# Antibody Fv variants against a DUF1653 domain-containing protein

The target is a DUF1653 domain-containing protein from Candidatus Chromulinivorax destructor.

Target sequence: MKAGDTYQHYKGGMYEIIAPVAHHSEDLSEMVVYKALYHAPGFGDNSVWVRPRAMFKESVVIDGKNVLRFKKVGSLSNNTPFVTNVVDAYAQAYGKTK

Starting Fv, numbered sequentially along each chain: VH: EVQLVESGGGLVQPGGSLRLSCAASGYDIKYHAIHWVRQAPGKGLEWVGYNDLDIGIINYNEKFKGRFTISSDKSKNTAYLQMNSLRAEDTAVYYCSREGYFYAFDYWGQGTLVTVSS VL: DIQMTQSPSSLSASVGDRVTITCRASQAIRNNLAWYQQKPGKAPKLLIYSASTLHTGVPSRFSGSGSGTDFTLTISSLQPEDFATYYCQEGYSLPFTFGQGTKVEIK

In silico complex, binder last:
Amino acid sequence: MKAGDTYQHYKGGMYEIIAPVAHHSEDLSEMVVYKALYHAPGFGDNSVWVRPRAMFKESVVIDGKNVLRFKKVGSLSNNTPFVTNVVDAYAQAYGKTK
Amino acid sequence: EVQLVESGGGLVQPGGSLRLSCAASGYDIKYHAIHWVRQAPGKGLEWVGYNDLDIGIINYNEKFKGRFTISSDKSKNTAYLQMNSLRAEDTAVYYCSREGYFYAFDYWGQGTLVTVSS
Amino acid sequence: DIQMTQSPSSLSASVGDRVTITCRASQAIRNNLAWYQQKPGKAPKLLIYSASTLHTGVPSRFSGSGSGTDFTLTISSLQPEDFATYYCQEGYSLPFTFGQGTKVEIK
């Protein structure tokens, strides 16, 4: 998994990886930062999300079948330096609600 | 085989309250959100709201916010619609439906009738 | 709120006819449109999602087209079981909204 990789959620939504690993500053737990490649109702175009890395990579049972929560479907060669956006996205998820 | 079964409909006085249940089987409601949709007699379909247990959000049609509350019990694989301060115009068949691909609703319950009449 | 306007509100047709129903959105919704069939006393049944993708188990005589604001459901050769009310639904913006419905009746 690297920045710019494209994943598909089991409900069909497409996402681009912004940061394959981000660290929660209080407990160092690993997160994935990713961007929707569709209009998310209630969140707009290209909404940015964060999720525990293990949960992003896990398999789930859908209609009796074991499937990946997110399946890799593509790679981009250079989808780089997004450090400012990663910090802003993480702050919005945890920092601003303090 | 995905199934959704609504219950809890009935006759209620204006200003009253009623709680609807949507019991899901054949899948885990954490992974496909349950939406509430209603249909007044002889009318079209109207979206009420949903609870997404995967990302922990609830969204309502603003028309019902404050009077209707959506919740879920993961251990019973069941969604709930609590309706308060009911009015005659809330008379409808209430469906629960499963969110499929791209916010289309791929499975529906049979519906439960709520009648608000004095 | 996005308003979904269906045309016609009703139509009469014979078995074997080609039937076309349109749905217009008050703003662009990309391809986030679904079509449903509803028979009296029954819940709606999903036919098409993402404007043109046929839901599993739906007969191939049903097809959908369009993007942006203008969408079409076509039944290529109407069958007796197709007499029902049809609804479009946008999945683009909250609140999700449905068209007012199109009733397809036997002529």

All structures and binding effects here are computed rather than measured, and may be mistaken.

## CDR-H3 and CDR-H1

The first variant combines heavy-chain Y101L and F102Y, at residues that pack against target K11 and G12, respectively. With these mutations, the complex is predicted to form less readily than with the starting design, which remains the incumbent, or best design so far. No reliable pose emerges, so contacts cannot explain the loss.

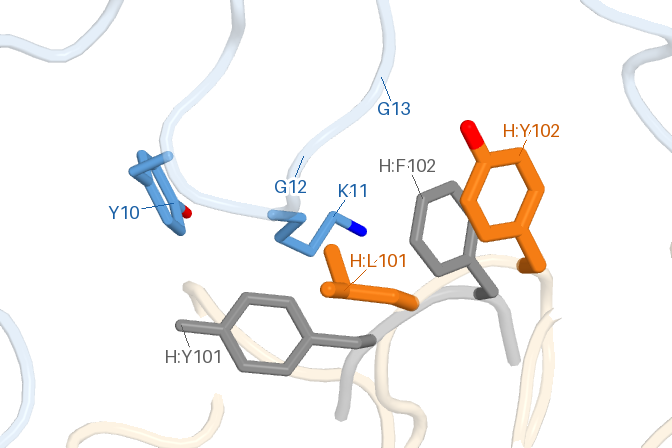
Heavy-chain Y101L and F102Y near target Y10, K11, G12 and G13, with old side chains gray, new ones orange and target residues blue. Each close-up shows one of several predicted models, with close polar atoms joined by dashes; a bond that most other predictions lack is treated as absent in the text.

Heavy-chain Y31L alters a CDR-H1 residue that hydrogen-bonds through its backbone to target Y10 and packs against Y10, V60 and I62. Carrying it, the Fv is predicted to be a far stronger binder, and becomes the incumbent. Leucine keeps all these contacts, and heavy-chain I55 gains packing on target F43. A smaller aliphatic side chain may settle into this hydrophobic patch more easily than tyrosine.

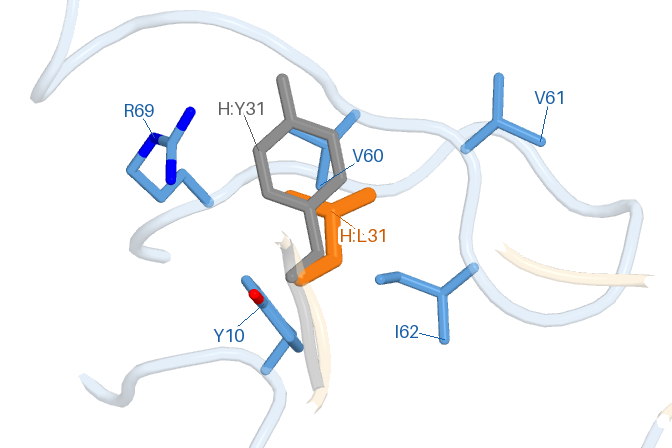
Heavy-chain Y31L near target Y10, V60 and I62, with the old binder superposed on the new pose.

## The interface margins and CDR-H2

Light-chain H55W changes a CDR-L2 residue with no persistent target contact. Relative to the incumbent, predicted binding is essentially unchanged, and the mutation is not kept. Tryptophan makes no stable contact either, so its extra surface probably goes unused.

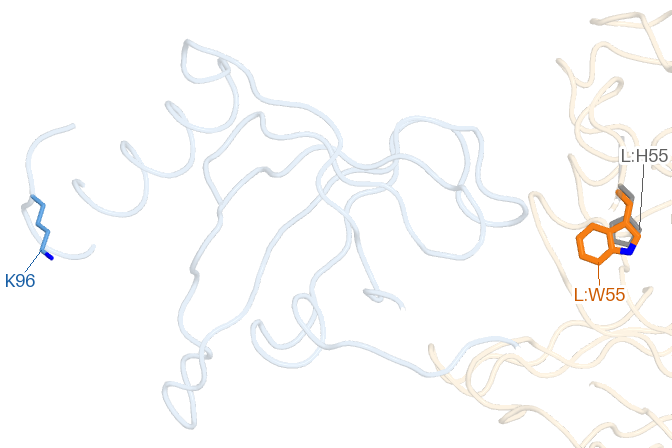
Light-chain H55W, shown with target K96.

The next variant pairs heavy-chain D106F, at a CDR-H3 position without steady target contact, with light-chain S93I, where the CDR-L3 serine grazes target P41. With both, the complex is expected to form far less readily, and the pair is dropped. The pose is too uncertain to interpret. Either hydrophobic replacement might disturb its loop.

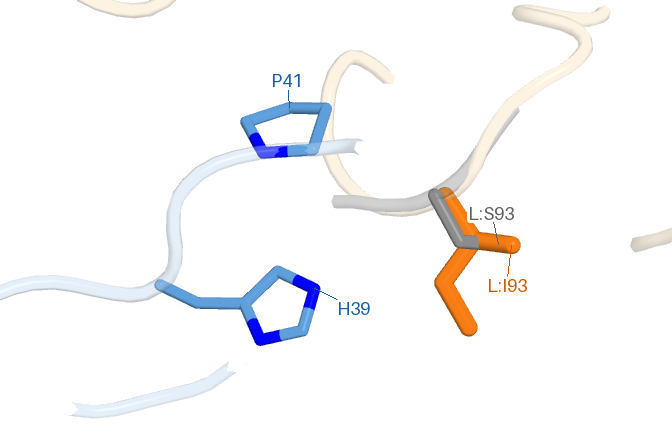
Light-chain S93I near target H39 and P41.

Heavy-chain D54L replaces a CDR-H2 aspartate that forms salt bridges with target R51 and R69. This Fv is predicted to be a much weaker binder than the incumbent and is set aside. No dependable pose is obtained, but leucine cannot pair with arginine, so the likely cost is leaving two positive charges without their partner.

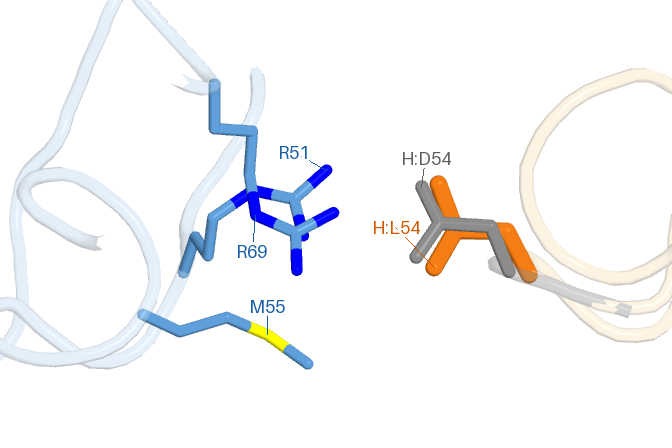
Heavy-chain D54L near target R51, M55 and R69.

## The CDR3 loops and their neighbours

Heavy-chain F102P and light-chain S93P replace residues that pack on target G12 and brush target P41, respectively. Relative to the incumbent, modelled binding is impaired, and neither is retained. The Fv adopts a different pose, with heavy-chain P102 just reaching target Y90 and Y94, and light-chain P93 just reaching target N85. Proline restricts the backbone and may reshape either loop.

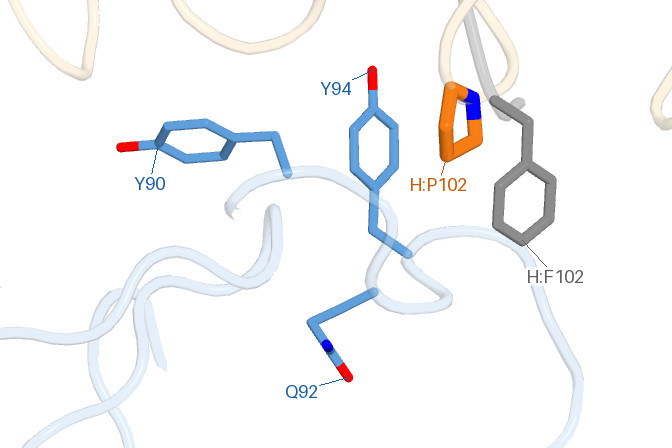
Heavy-chain F102P near target Y90, Q92 and Y94, with the old binder superposed on the new pose.

Heavy-chain Y103W enlarges a residue that packs on target P41, while heavy-chain D106Y changes one with no lasting contact. If the Fv takes both, its complex is predicted to form far less readily, so the incumbent stands. In a shifted pose, W103 packs on target Y38 and P41, and Y106 still finds no partner. Heavy-chain D52 gains a salt bridge to target K11, and heavy-chain Y101 displaces F102 as the contact for target G12. These gains do not explain the outcome, but both variants lacking D106 fare poorly, hinting that it supports the loop.

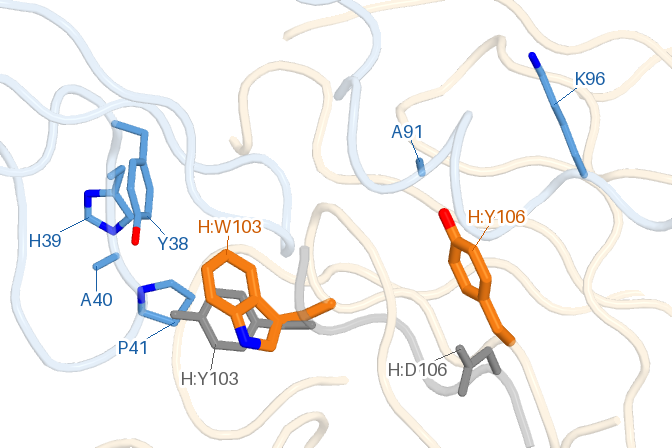
Heavy-chain Y103W and D106Y, shown with target Y38, H39, P41 and K96.

Heavy-chain L31I, at the residue lying against target Y10, V60 and I62, comes with heavy-chain F102Y, at the contact with target G12. The resulting Fv is expected to be a far weaker binder and is discarded. It has no trustworthy pose. Isoleucine's branching near the backbone may fit poorly, or the added hydroxyl may be unwelcome, since F102Y also features in the first variant.

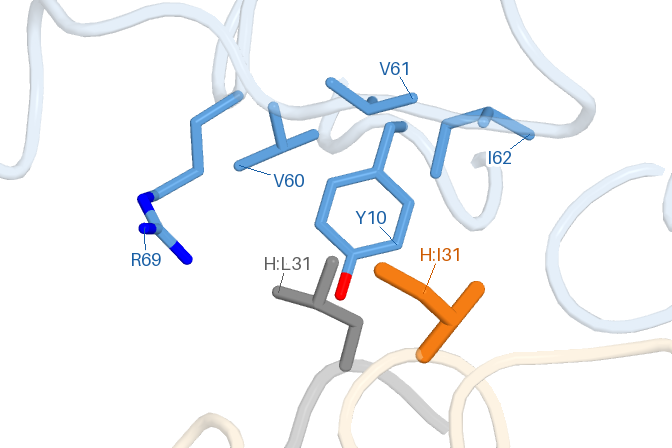
Heavy-chain L31I near target Y10, V60 and I62.

Heavy-chain R98K keeps the positive charge of a residue that forms a salt bridge with target D63. Against the incumbent, predicted binding is severely impaired, and arginine stays. Lysine makes no steady contact and the pose shifts. Heavy-chain H32 loses target K11 and heavy-chain I55 loses target F43, although heavy-chain D52 now pairs with K11 and light-chain L94 packs on target G42. Charge alone appears insufficient, perhaps because the bridge needs arginine's reach and forked end.

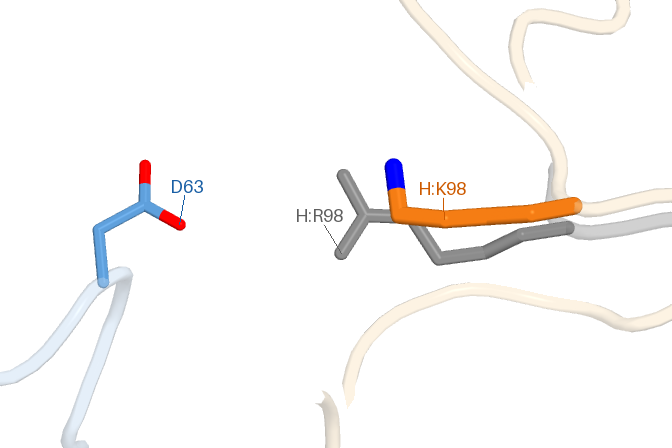
Heavy-chain R98K, shown with target D63.

Heavy-chain Y101G removes a side chain that packs on target K11. The complex is predicted to form about as readily as before, and the incumbent is retained. Glycine only skims K11, suggesting that the tyrosine ring contributes little overall.

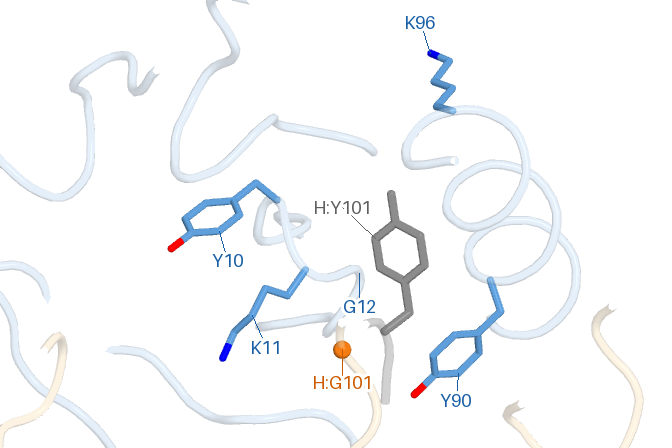
Heavy-chain Y101G near target Y10, K11 and G12.

## CDR-H2 and the aromatic contacts

Heavy-chain I55S changes a residue packed against target F43 and W49, and heavy-chain Y103F removes the hydroxyl from a ring on target P41. With these, the Fv is a weaker binder by prediction, and neither is carried forward. The pose shifts: F103 keeps P41, S55 only brushes target G95, and heavy-chain I57 picks up target W49. A small polar residue plausibly covers the two target rings poorly, though its effect is not isolated.

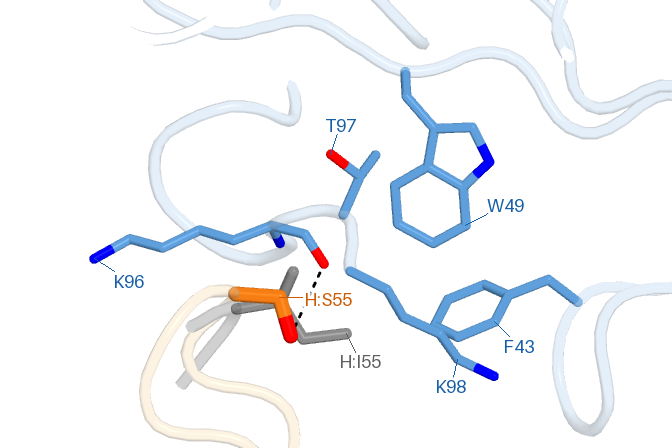
Heavy-chain I55S, shown with target F43, W49 and K96.

Heavy-chain I55A shortens the same contact with target F43 and W49, alongside light-chain Y49W, at a framework position without steady contact. Computed binding is greatly impaired relative to the incumbent, which stays. Alanine holds no contact, while the new tryptophan packs on target V86. In the shifted pose, heavy-chain Y101 and F102 and light-chain N31 reach target V86, Y90 and A93, respectively, but heavy-chain H32 leaves target Y10 and F102 leaves target G12. The new packing seems a poor exchange for the original contacts.

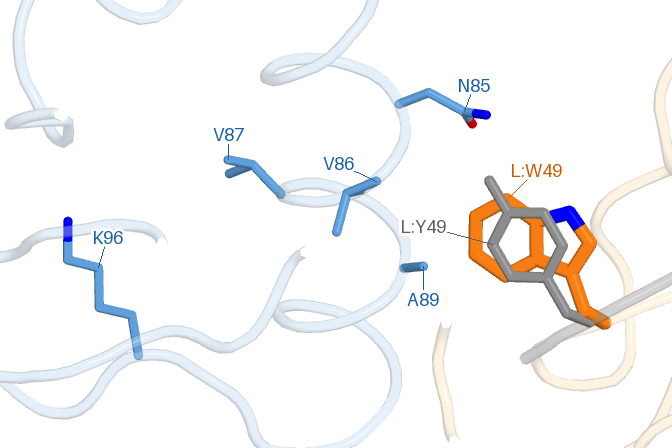
Light-chain Y49W near target N85, V86 and V87.

Heavy-chain I57F and F102W enlarge residues that pack on target F43 and G12, respectively. With both, the complex is predicted to form more readily, and this variant becomes the incumbent. F57 retains F43, while W102 packs on target G12, G13 and Y38 and makes a backbone-to-backbone hydrogen bond with target K11. Glycines leave the backbone exposed, which probably suits a broad, flat indole, but either mutation could account for the gain.

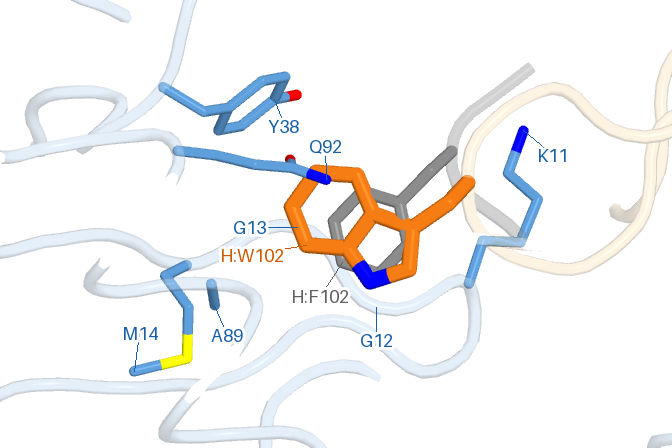
Heavy-chain F102W near target K11, G12, G13 and Y38.

## CDR-H3 and the surrounding loops

Heavy-chain Y101I alters a residue now packed on target Y10 and K11, and light-chain R30S removes a CDR-L1 salt bridge to target D45. Carrying both, the Fv is expected to be a stronger binder, and takes over as incumbent. I101 packs on K11 alone, and S30 has no stable contact. The contacts do not explain the gain, though the ring and the salt bridge both appear dispensable here.

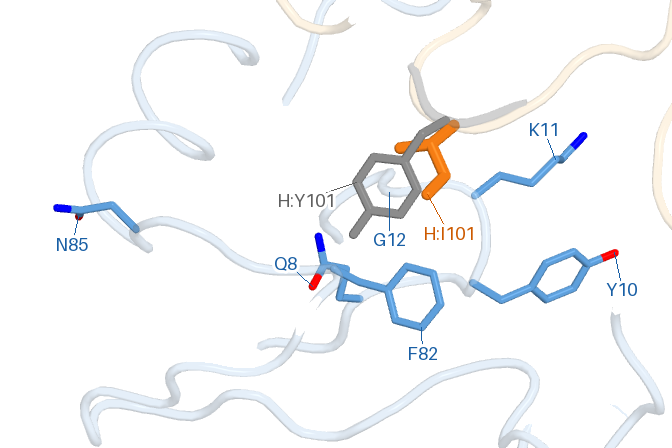
Heavy-chain Y101I near target Y10, K11 and G12.

Heavy-chain I34T changes a CDR-H1 residue without steady contact. It accompanies heavy-chain W102F, at a residue that packs on target G12, G13 and Y38 and hydrogen-bonds to the K11 and G12 backbone. Predicted binding is impaired relative to the incumbent, and both are dropped. T34 still makes no contact. F102 keeps the K11 bond and G12 packing and reaches target V86, but loses G13, Y38 and the G12 bond. Heavy-chain H32 loses target Y10 and K11, while heavy-chain D52 pairs with K11. The indole's breadth and NH may be missed, or threonine may unsettle CDR-H1.

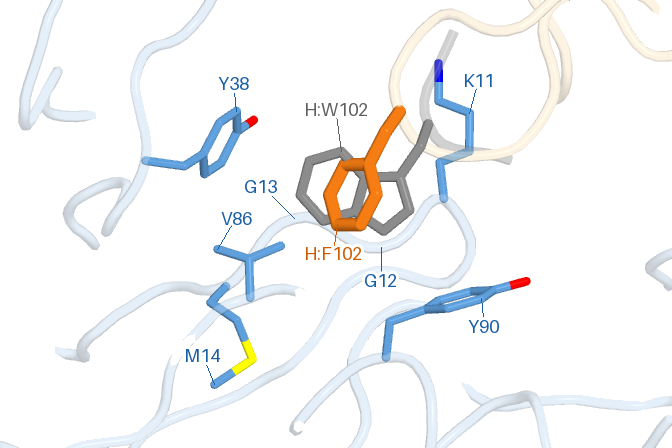
Heavy-chain W102F near target K11, G12, G13, Y38 and V86.

Heavy-chain F57V shrinks a contact with target F43, while light-chain T53Y enlarges a CDR-L2 residue with no lasting contact. With these, the complex is predicted to form far less readily, and the incumbent holds. The pose shifts, with light-chain Y53 packing on target V87 and K98. V57 only grazes F43, which heavy-chain I55 also loses. Valine may be too short, or the tyrosine may draw the Fv out of position.

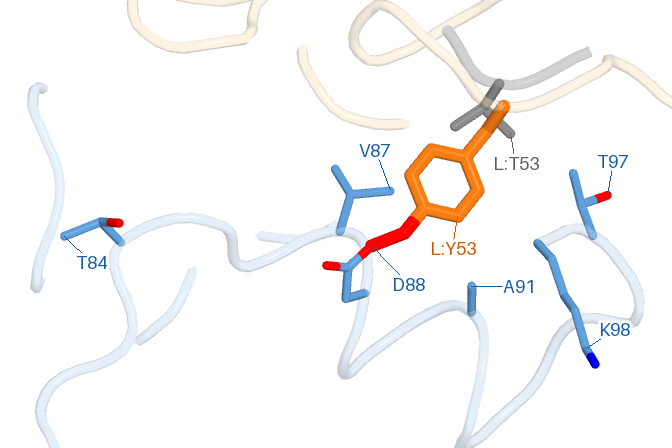
Light-chain T53Y near target V87, D88 and K98.

## The assembled interface

The best design carries heavy-chain Y31L, I57F, Y101I and F102W with light-chain R30S. It has a confidently modelled interface and is predicted to bind far better than the starting Fv.

Final sequences: VH: EVQLVESGGGLVQPGGSLRLSCAASGYDIKLHAIHWVRQAPGKGLEWVGYNDLDIGFINYNEKFKGRFTISSDKSKNTAYLQMNSLRAEDTAVYYCSREGIWYAFDYWGQGTLVTVSS VL: DIQMTQSPSSLSASVGDRVTITCRASQAISNNLAWYQQKPGKAPKLLIYSASTLHTGVPSRFSGSGSGTDFTLTISSLQPEDFATYYCQEGYSLPFTFGQGTKVEIK

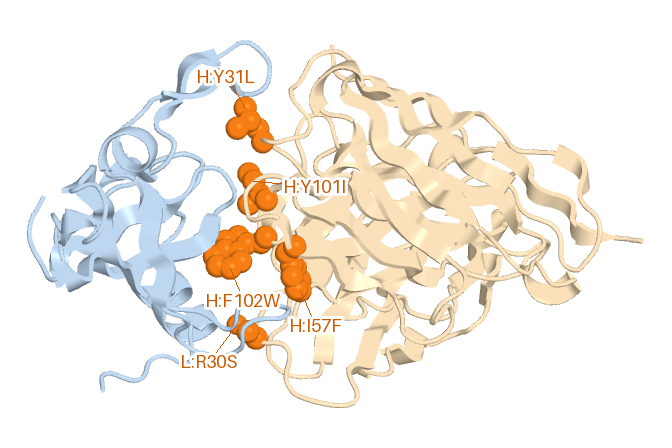
The whole final complex, with the target pale blue, the binder pale orange and side chains that differ from the start as orange spheres.

The predictions favor leucine over tyrosine at heavy-chain 31, against target Y10, V60 and I62. They also favor two charged heavy-chain anchors, D54 for target R51 and R98 for target D63, where even lysine falls short. Each of these preferences rests on a single mutation.

Paired mutations point, less firmly, to tryptophan at heavy-chain 102 over target G12, G13 and Y38, and to large hydrophobic residues at heavy-chain 55 and 57 against target F43 and W49. Heavy-chain 101 needs no ring, and light-chain 30 can do without its charge. Several contacts persist without being tested alone: heavy-chain H32 and E99 at target K11, light-chain Y92 at target H39, and heavy-chain Y103 with light-chain L94 and F96 around target P41.

The predictions argue against replacing the charged anchors or shrinking the CDR-H2 hydrophobic residues. They also suggest caution with tyrosine or proline at heavy-chain 102, aromatics at heavy-chain 106, and bulkier light-chain residues that reach the target's C-terminal segment, which appear only in variants with shifted poses and weaker predicted binding.